The target is a GCN5-related N-acetyltransferase from Paenibacillus.

Target sequence: MNEQAQEVQIAWATHWRTYADVHAAAYREAYRGIMDEQYLAAYTPENRQTHYAKLVEAGDGGTSRAAILSINGEPAGCLLICSSKDADLADGYGEIDALYLLPDSKGRGYGRLLLSWGMGRLAEQGCSAYVLWVLEENEAARRFYERMGFHADGASRIIERGRKLVQLRYICSNKTN

Starting binder: SEVEAKFVASLSPEQREAFEKVKPLYQRYQRGELSEDEVKAKAKAAAPDGNVLTFLAVQYGVPLPGDA

Structure prediction before any mutation:
Amino acid sequence: MNEQAQEVQIAWATHWRTYADVHAAAYREAYRGIMDEQYLAAYTPENRQTHYAKLVEAGDGGTSRAAILSINGEPAGCLLICSSKDADLADGYGEIDALYLLPDSKGRGYGRLLLSWGMGRLAEQGCSAYVLWVLEENEAARRFYERMGFHADGASRIIERGRKLVQLRYICSNKTN
Amino acid sequence: SEVEAKFVASLSPEQREAFEKVKPLYQRYQRGELSEDEVKAKAKAAAPDGNVLTFLAVQYGVPLPGDA
């Protein structure tokens, strides 16, 4: 009997609080030591209720859509996808707006599953290319996206999270049509 | 809140003035009186202090570039 077998499910979020809990917990852990602690302390599920409740209520009628990765019925990761917000990119780009795993779920291939699932949903909507923004300082995420076929296209931007941080734009395209 | 009080205590007098000017706009957003685009535009026009705007956006759940 294989005791390491895991039941992994990815589905659209149907409850805003479930999504918000996973997103906030994973976000705060991912950016501890990078973003200002006062900013992270304010990044709570409660403070994001209005945003996520509206997003989940809209479902496929909205501009963004949220999904949850669960392991044995327990939420362990989150994803947000949308159409690209970058005016300089050609039509047909879908965006990975957020992708996070809870710390205990990292390093087991779940990030690959969640990203691939999200890109598949964007492709079903007609996207032929994908874009995301990743912190320059987040080397682990940059290496992960590079392994998934993304590369930096040279665009960057400054964001503020209690201090100024640089985000790099990464892109990928469907090679097989 | 304790998080907000701590943040305000760290601000300069000019930043605190900006905070007090902008916070009501985010409260209107939370009540559904302003859209996400409206609160961003009004807050930036009223007090373009990046640190204050970022904190209030997070506290009231307004998405920032690079956040979902």
């Amino acid at each position: 009997m294989n005791e390491q077998a895991q039941e992994v499910q990815i589905a659209w979020a149907t409850h805003w609080r479930t999504y918000a809990d996973v997103h906030a917990a994973a976000y705060r852990e991912a950016y501890r030591g990078i973003m200002d602690e006062q900013y992270l302390a304010a990044y709570t599920p409660e403070n994001r209720q209005t945003h996520y409740a509206k997003l989940v209520e809209a479902g496929d009628g909205g501009t963004s859509r949220a999904a949850i990765l669960s392991i044995n019925g327990e939420p362990a990761g989150c994803l947000l996808i949308c159409s690209s917000k970058d005016a300089d990119l050609a039509d047909g780009y879908g965006e990975i707006d957020a992708l996070y795993l809870l710390p205990d779920s990292k390093g087991r291939g779940y990030g690959r599953l969640l990203l691939s699932w999200g890109m598949g949903r964007l492709a079903e909507q007609g996207c032929s290319a994908y874009v995301l923004w990743v912190l320059e300082e987040n080397e682990a995420a940059r290496r992960f996206y590079e392994r998934m076929g993304f590369h930096a296209d040279g665009a960057s931007r400054i964001i503020e999270r209690g201090r100024k941080l640089v985000q790099l734009r990464y892109i990928c395209s469907n090679k097989t049509n | 809140s304790e998080v907000e009080a701590k943040f305000v205590a760290s601000l300069s007098p000019e930043q605190r003035e900006a905070f007090e000017k902008v916070k009501p706009l985010y409260q209107r957003y939370q009540r559904g009186e302003l859209s996400e685009d409206e609160v961003k535009a009004k807050a930036k026009a009223a007090a373009p202090d990046g640190n204050v705007l970022t904190f209030l956006a997070v506290q009231y759940g307004v998405p920032l570039p690079g956040d979902a």

All structures and outcomes here are computed predictions of the binding interface, not measurements.

## Round 1

The starting binder is the first template. Its K6 backbone hydrogen-bonds to target Q38, Y29 rests against target T50, and D67 hydrogen-bonds to target Y27 and Y39 and forms a salt bridge with R161. What does K6T/Y29Q/D67Q do?

Result: Predicted affinity is much lower, and no reliable pose emerges. Losing D67's charge may contribute, but no mutation is isolated.

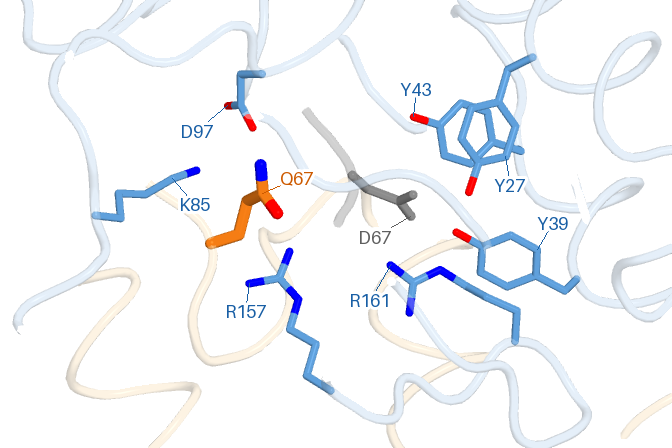
D67Q (old side chain gray, new orange) near target Y27, Y39 and R161 (blue), overlaid on the earlier pose. In every panel, a dashed line is a polar contact in that particular model; the discussion ignores those that don't recur across predictions.

## Round 2

Binder L64 and the P65 backbone contact target R161, while A68 sits against target L80 and D97. How does L64Q/P65W/A68Y fare?

Result: It is predicted to impair binding severely, leaving the pose uncertain. Two new aromatic rings may crowd this terminal loop.

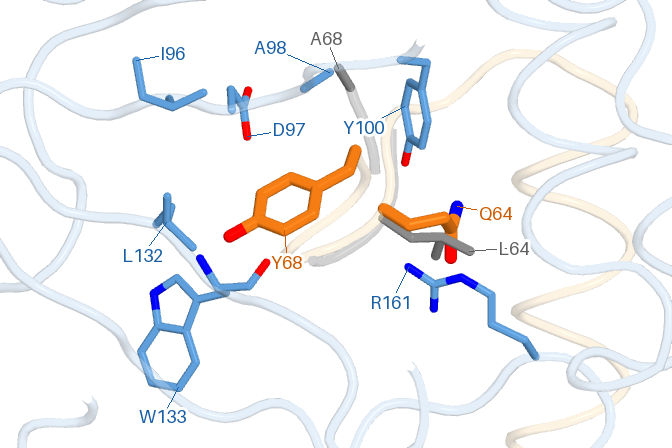
A68Y/L64Q with target D97, W133 and R161, overlaid on the earlier pose.

## Round 3

Binder G66 only grazes target R157, R161 and Q167. What follows from G66M?

Result: Predicted affinity is far lower, with no dependable pose. The loop probably needs glycine's small size or backbone flexibility.

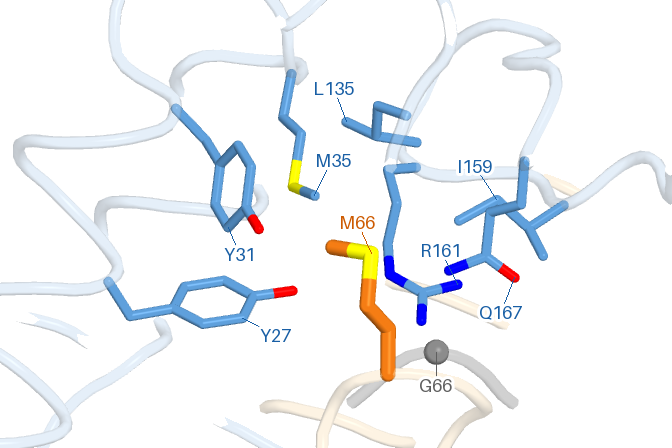
G66M with target I159, R161 and Q167.

## Round 4

In the binder's fourth helix, V58 lies against target Y39, A42 and Y43. What about V58Y?

Result: Predicted affinity is essentially unchanged, so the template stays. The binder shifts and Y58 meets target R48 and H51, apparently trading one set of contacts for another.

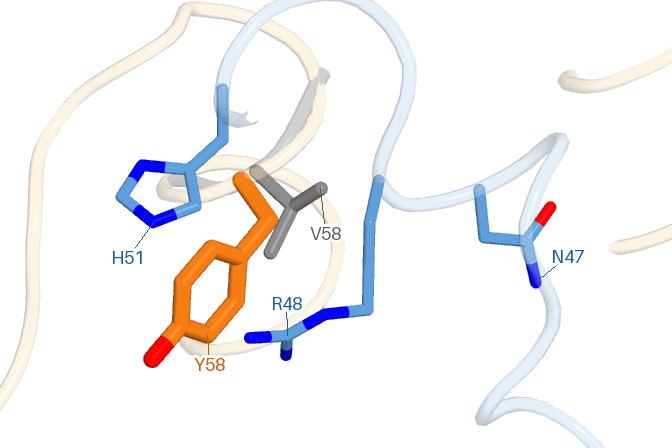
V58Y with target N47, R48 and H51, the old binder overlaid on the new pose.

## Round 5

Binder N51 brushes target E160 and G162, T54 contacts target Y39, and L64 leans on target R161. What does N51R/T54Q/L64E bring?

Result: Predicted binding holds level, and the mutations are not kept. R51 and E64 form salt bridges with target D36 and R161, and Q54 reaches target E160. Binder A68 loses contacts, perhaps offsetting these gains.

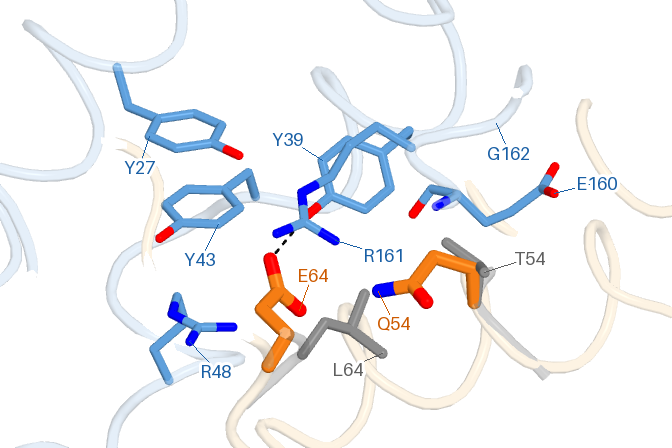
T54Q/L64E with target Y39, E160 and R161.

## Round 6

Binder V3 nestles against target A41 and A42, and F55 also contacts A42. How does V3M/F55S compare?

Result: Predicted affinity is sharply lower, and the pose is unresolved. Serine may leave this nonpolar patch uncovered, though methionine could also fit poorly.

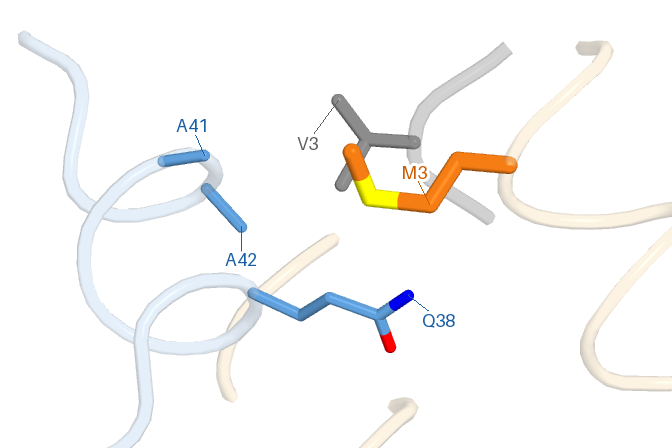
V3M with target Q38, A41 and A42.

## Round 7

Binder F55 contacts target A42, P63 contacts target H51, and G66 skims target R157, R161 and Q167. What happens with F55E/P63Q/G66W?

Result: The trio is predicted to impair binding badly and yields no trustworthy pose. As in round 3, replacing G66 may be enough to explain it.

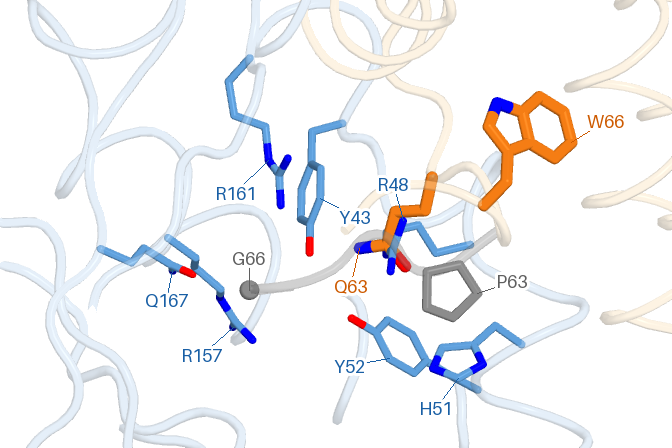
P63Q/G66W with target H51, R157 and R161, overlaid on the earlier pose.

## Round 8

Binder P63 rests on target H51. What does P63S do alone?

Result: Predicted affinity is higher, and this becomes the template. S63 makes little contact, but the backbones of binder A57 and V58 now hydrogen-bond to target R48. Removing proline's constraint may let the loop and neighbouring helix settle better.

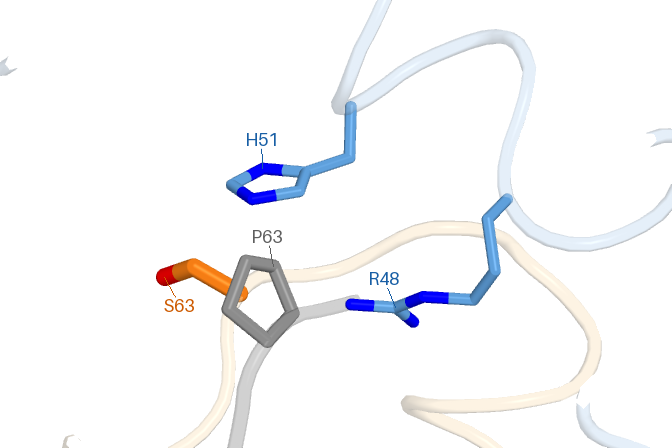
P63S with target R48 and H51.

## Round 9

Binder N51 now lies against target G162. What is the effect of N51S?

Result: It is predicted to impair binding greatly. The S51 backbone hydrogen-bonds to target E160, while binder T54 loses E160 and D67 exchanges target Y31 for an R161 salt bridge. These changes do not clearly explain the drop.

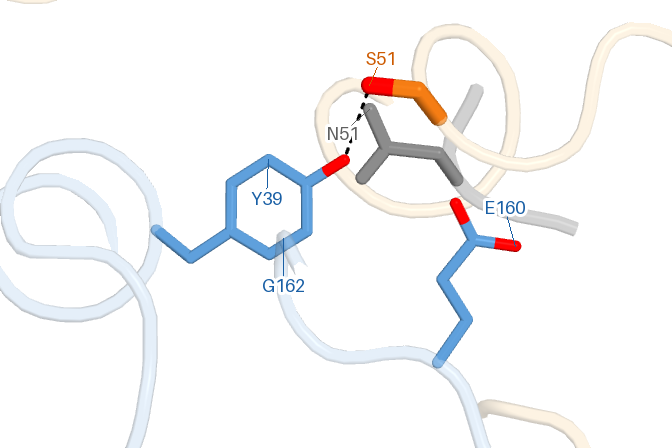
N51S with target Y39, E160 and G162.

## Round 10

Binder Q59 lightly touches target N47, and the V62 backbone hydrogen-bonds to target R48. How does Q59N/V62Y fare?

Result: Predicted affinity is far lower, without a credible pose. A bulky ring might disturb the backbone's approach to R48, but Q59N may share responsibility.

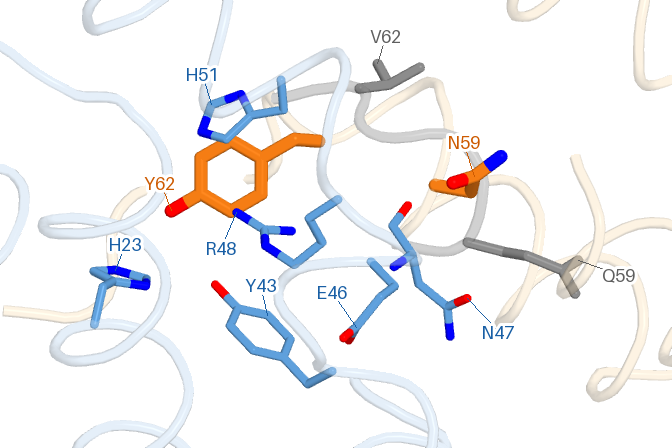
Q59N/V62Y with target N47, R48 and H51.

## Round 11

Binder L64 leans on target R161. What comes of L64D?

Result: Predicted affinity is much lower, and no pose is convincing. Glutamate was tolerated in round 5, in a different background, so charge alone seems an unlikely cause. Aspartate may be too short to pair well with R161.

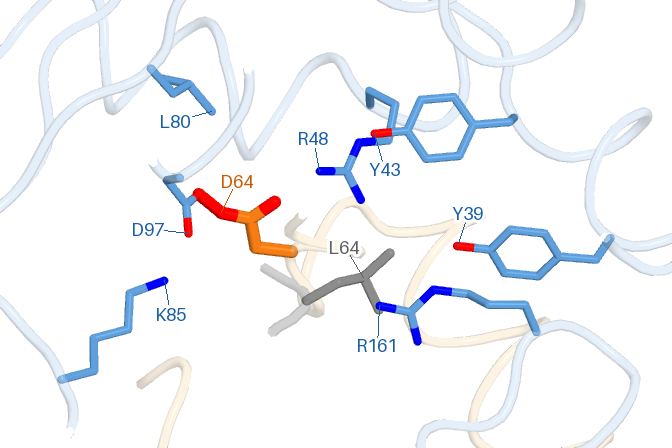
L64D with target Y39, R48 and R161.

## Round 12

Binder E36 grazes target H51, and L64 contacts target R161. A68 now sits against target L132 and Y145, with a backbone hydrogen bond to W133. What does E36A/L64Y/A68I do?

Result: The combination is predicted to impair binding heavily. The binder shifts, A36 and I68 hold no stable contact, and Y64 only skims target I159 and E160. Isoleucine may be too large for alanine's niche.

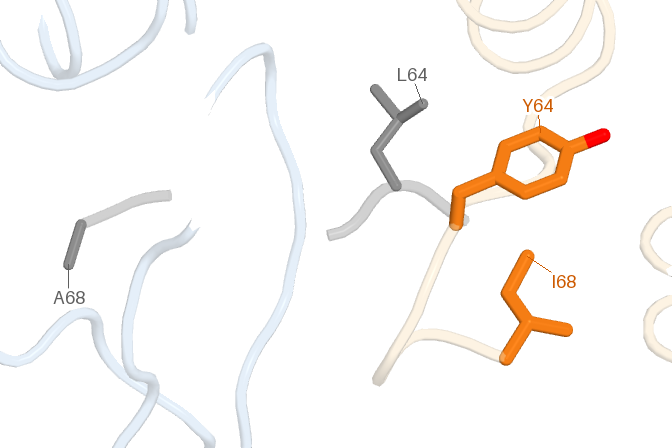
A68I/L64Y, with the old binder overlaid on the new pose and no target residue near enough to draw.

## Round 13

Binder N51 contacts target G162, V58 covers target Y39, A42 and Y43, and Q59 brushes target N47. What about N51S/V58I/Q59M?

Result: This set is predicted to improve binding and becomes the template. S51 hydrogen-bonds to target Y39, I58 keeps valine's nonpolar partners, and M59 lies against target A42 and N47. Fuller hydrophobic coverage plausibly helps, though no mutation is isolated. Given round 9, the effect of N51S may depend on its neighbours.

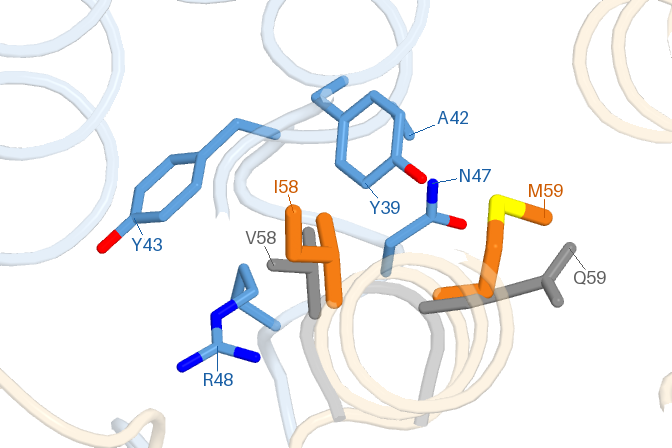
V58I/Q59M with target Y39, A42, Y43 and N47.

## Round 14

The binder's K6 backbone hydrogen-bonds to target Q38, F7 rests on target Y39, and E36 just reaches target K54. How does K6R/F7M/E36Y compare?

Result: Predicted affinity is far lower, and the pose is indeterminate. Losing F7's aromatic contact is one possible cause.

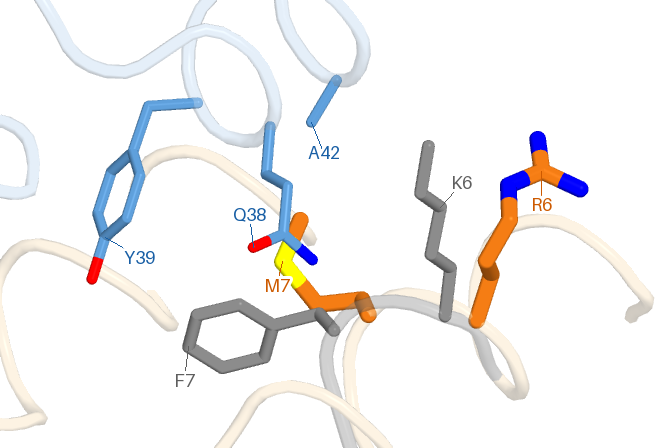
F7M/K6R with target Q38, Y39 and A42, overlaid on the earlier pose.

## Round 15

Binder G61 makes a backbone-to-backbone hydrogen bond with target N47. What follows from G61Q?

Result: It is predicted to impair binding markedly, although Q61 contacts target N47 through T50 and hydrogen-bonds to T50. Binder S51 loses its side-chain bond to target Y39. Glycine may permit a turn that glutamine strains.

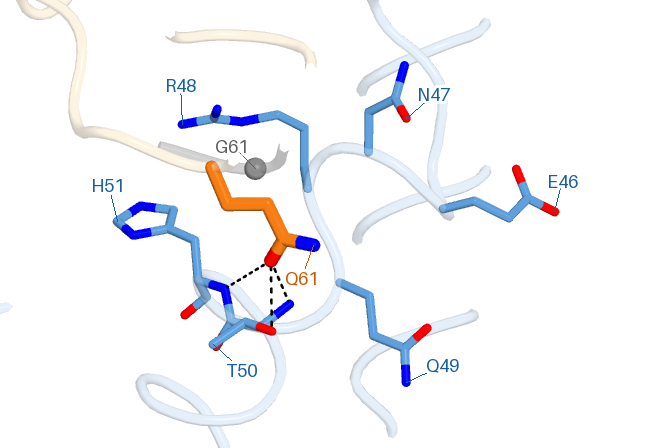
G61Q with target N47, R48, Q49 and T50.

## Round 16

The binder's K6 backbone hydrogen-bonds to target Q38, and G50 makes slight contact with target E160. What does K6R/G50H do?

Result: Predicted affinity is higher, and both mutations are kept. H50 lies against E160, R6 only grazes Q38, and binder D67 regains its hydrogen bond to target Y31. The added histidine contact may help, but neither mutation is tested alone.

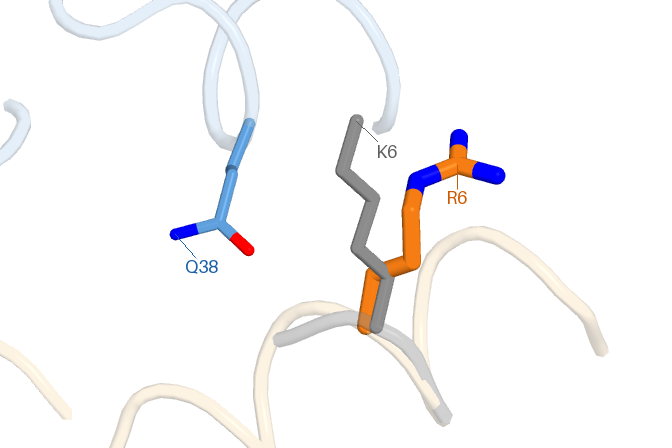
K6R with target Q38.

## What the target wants

The best design carries K6R/G50H/N51S/V58I/Q59M/P63S. Its modelled interface is confident, and its predicted affinity is much higher than the starting binder's.

Final binder: SEVEARFVASLSPEQREAFEKVKPLYQRYQRGELSEDEVKAKAKAAAPDHSVLTFLAIMYGVSLPGDA

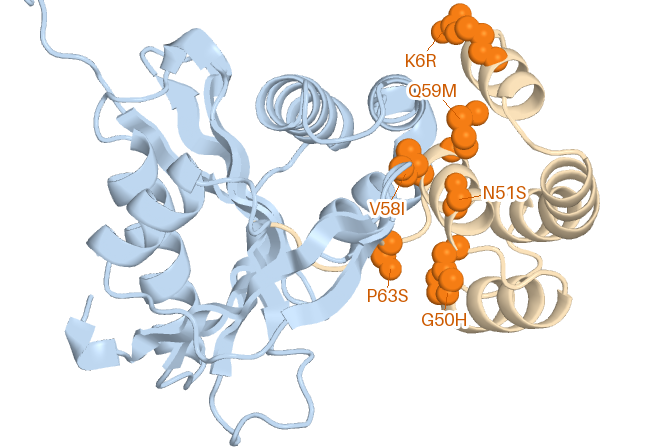
The final complex, with the target pale blue, the binder pale orange and mutated side chains as orange spheres.

The predictions favor hydrophobic side chains at binder positions 3, 7, 55, 58 and 59, covering the target patch formed by Y39, A41, A42 and Y43. Beside it, binder H50 and S51 meet target E160, although serine is favored only in combination.

They also favor a flexible terminal loop, with glycine at 61 and 66 and serine over proline at 63. Binder backbone groups hydrogen-bond to target N47, R48, R157 and Q167. Binder D67 supplies polar bonds to target Y31 and Q167, and the small A68 fits against target L132 and Y145.

The clearest changes to avoid are large side chains at binder 61 or 66 and aspartate at 64. Bulk at 62 or 68 and replacement of F7, F55 or D67 also look unfavorable, though that evidence comes only from combined mutations.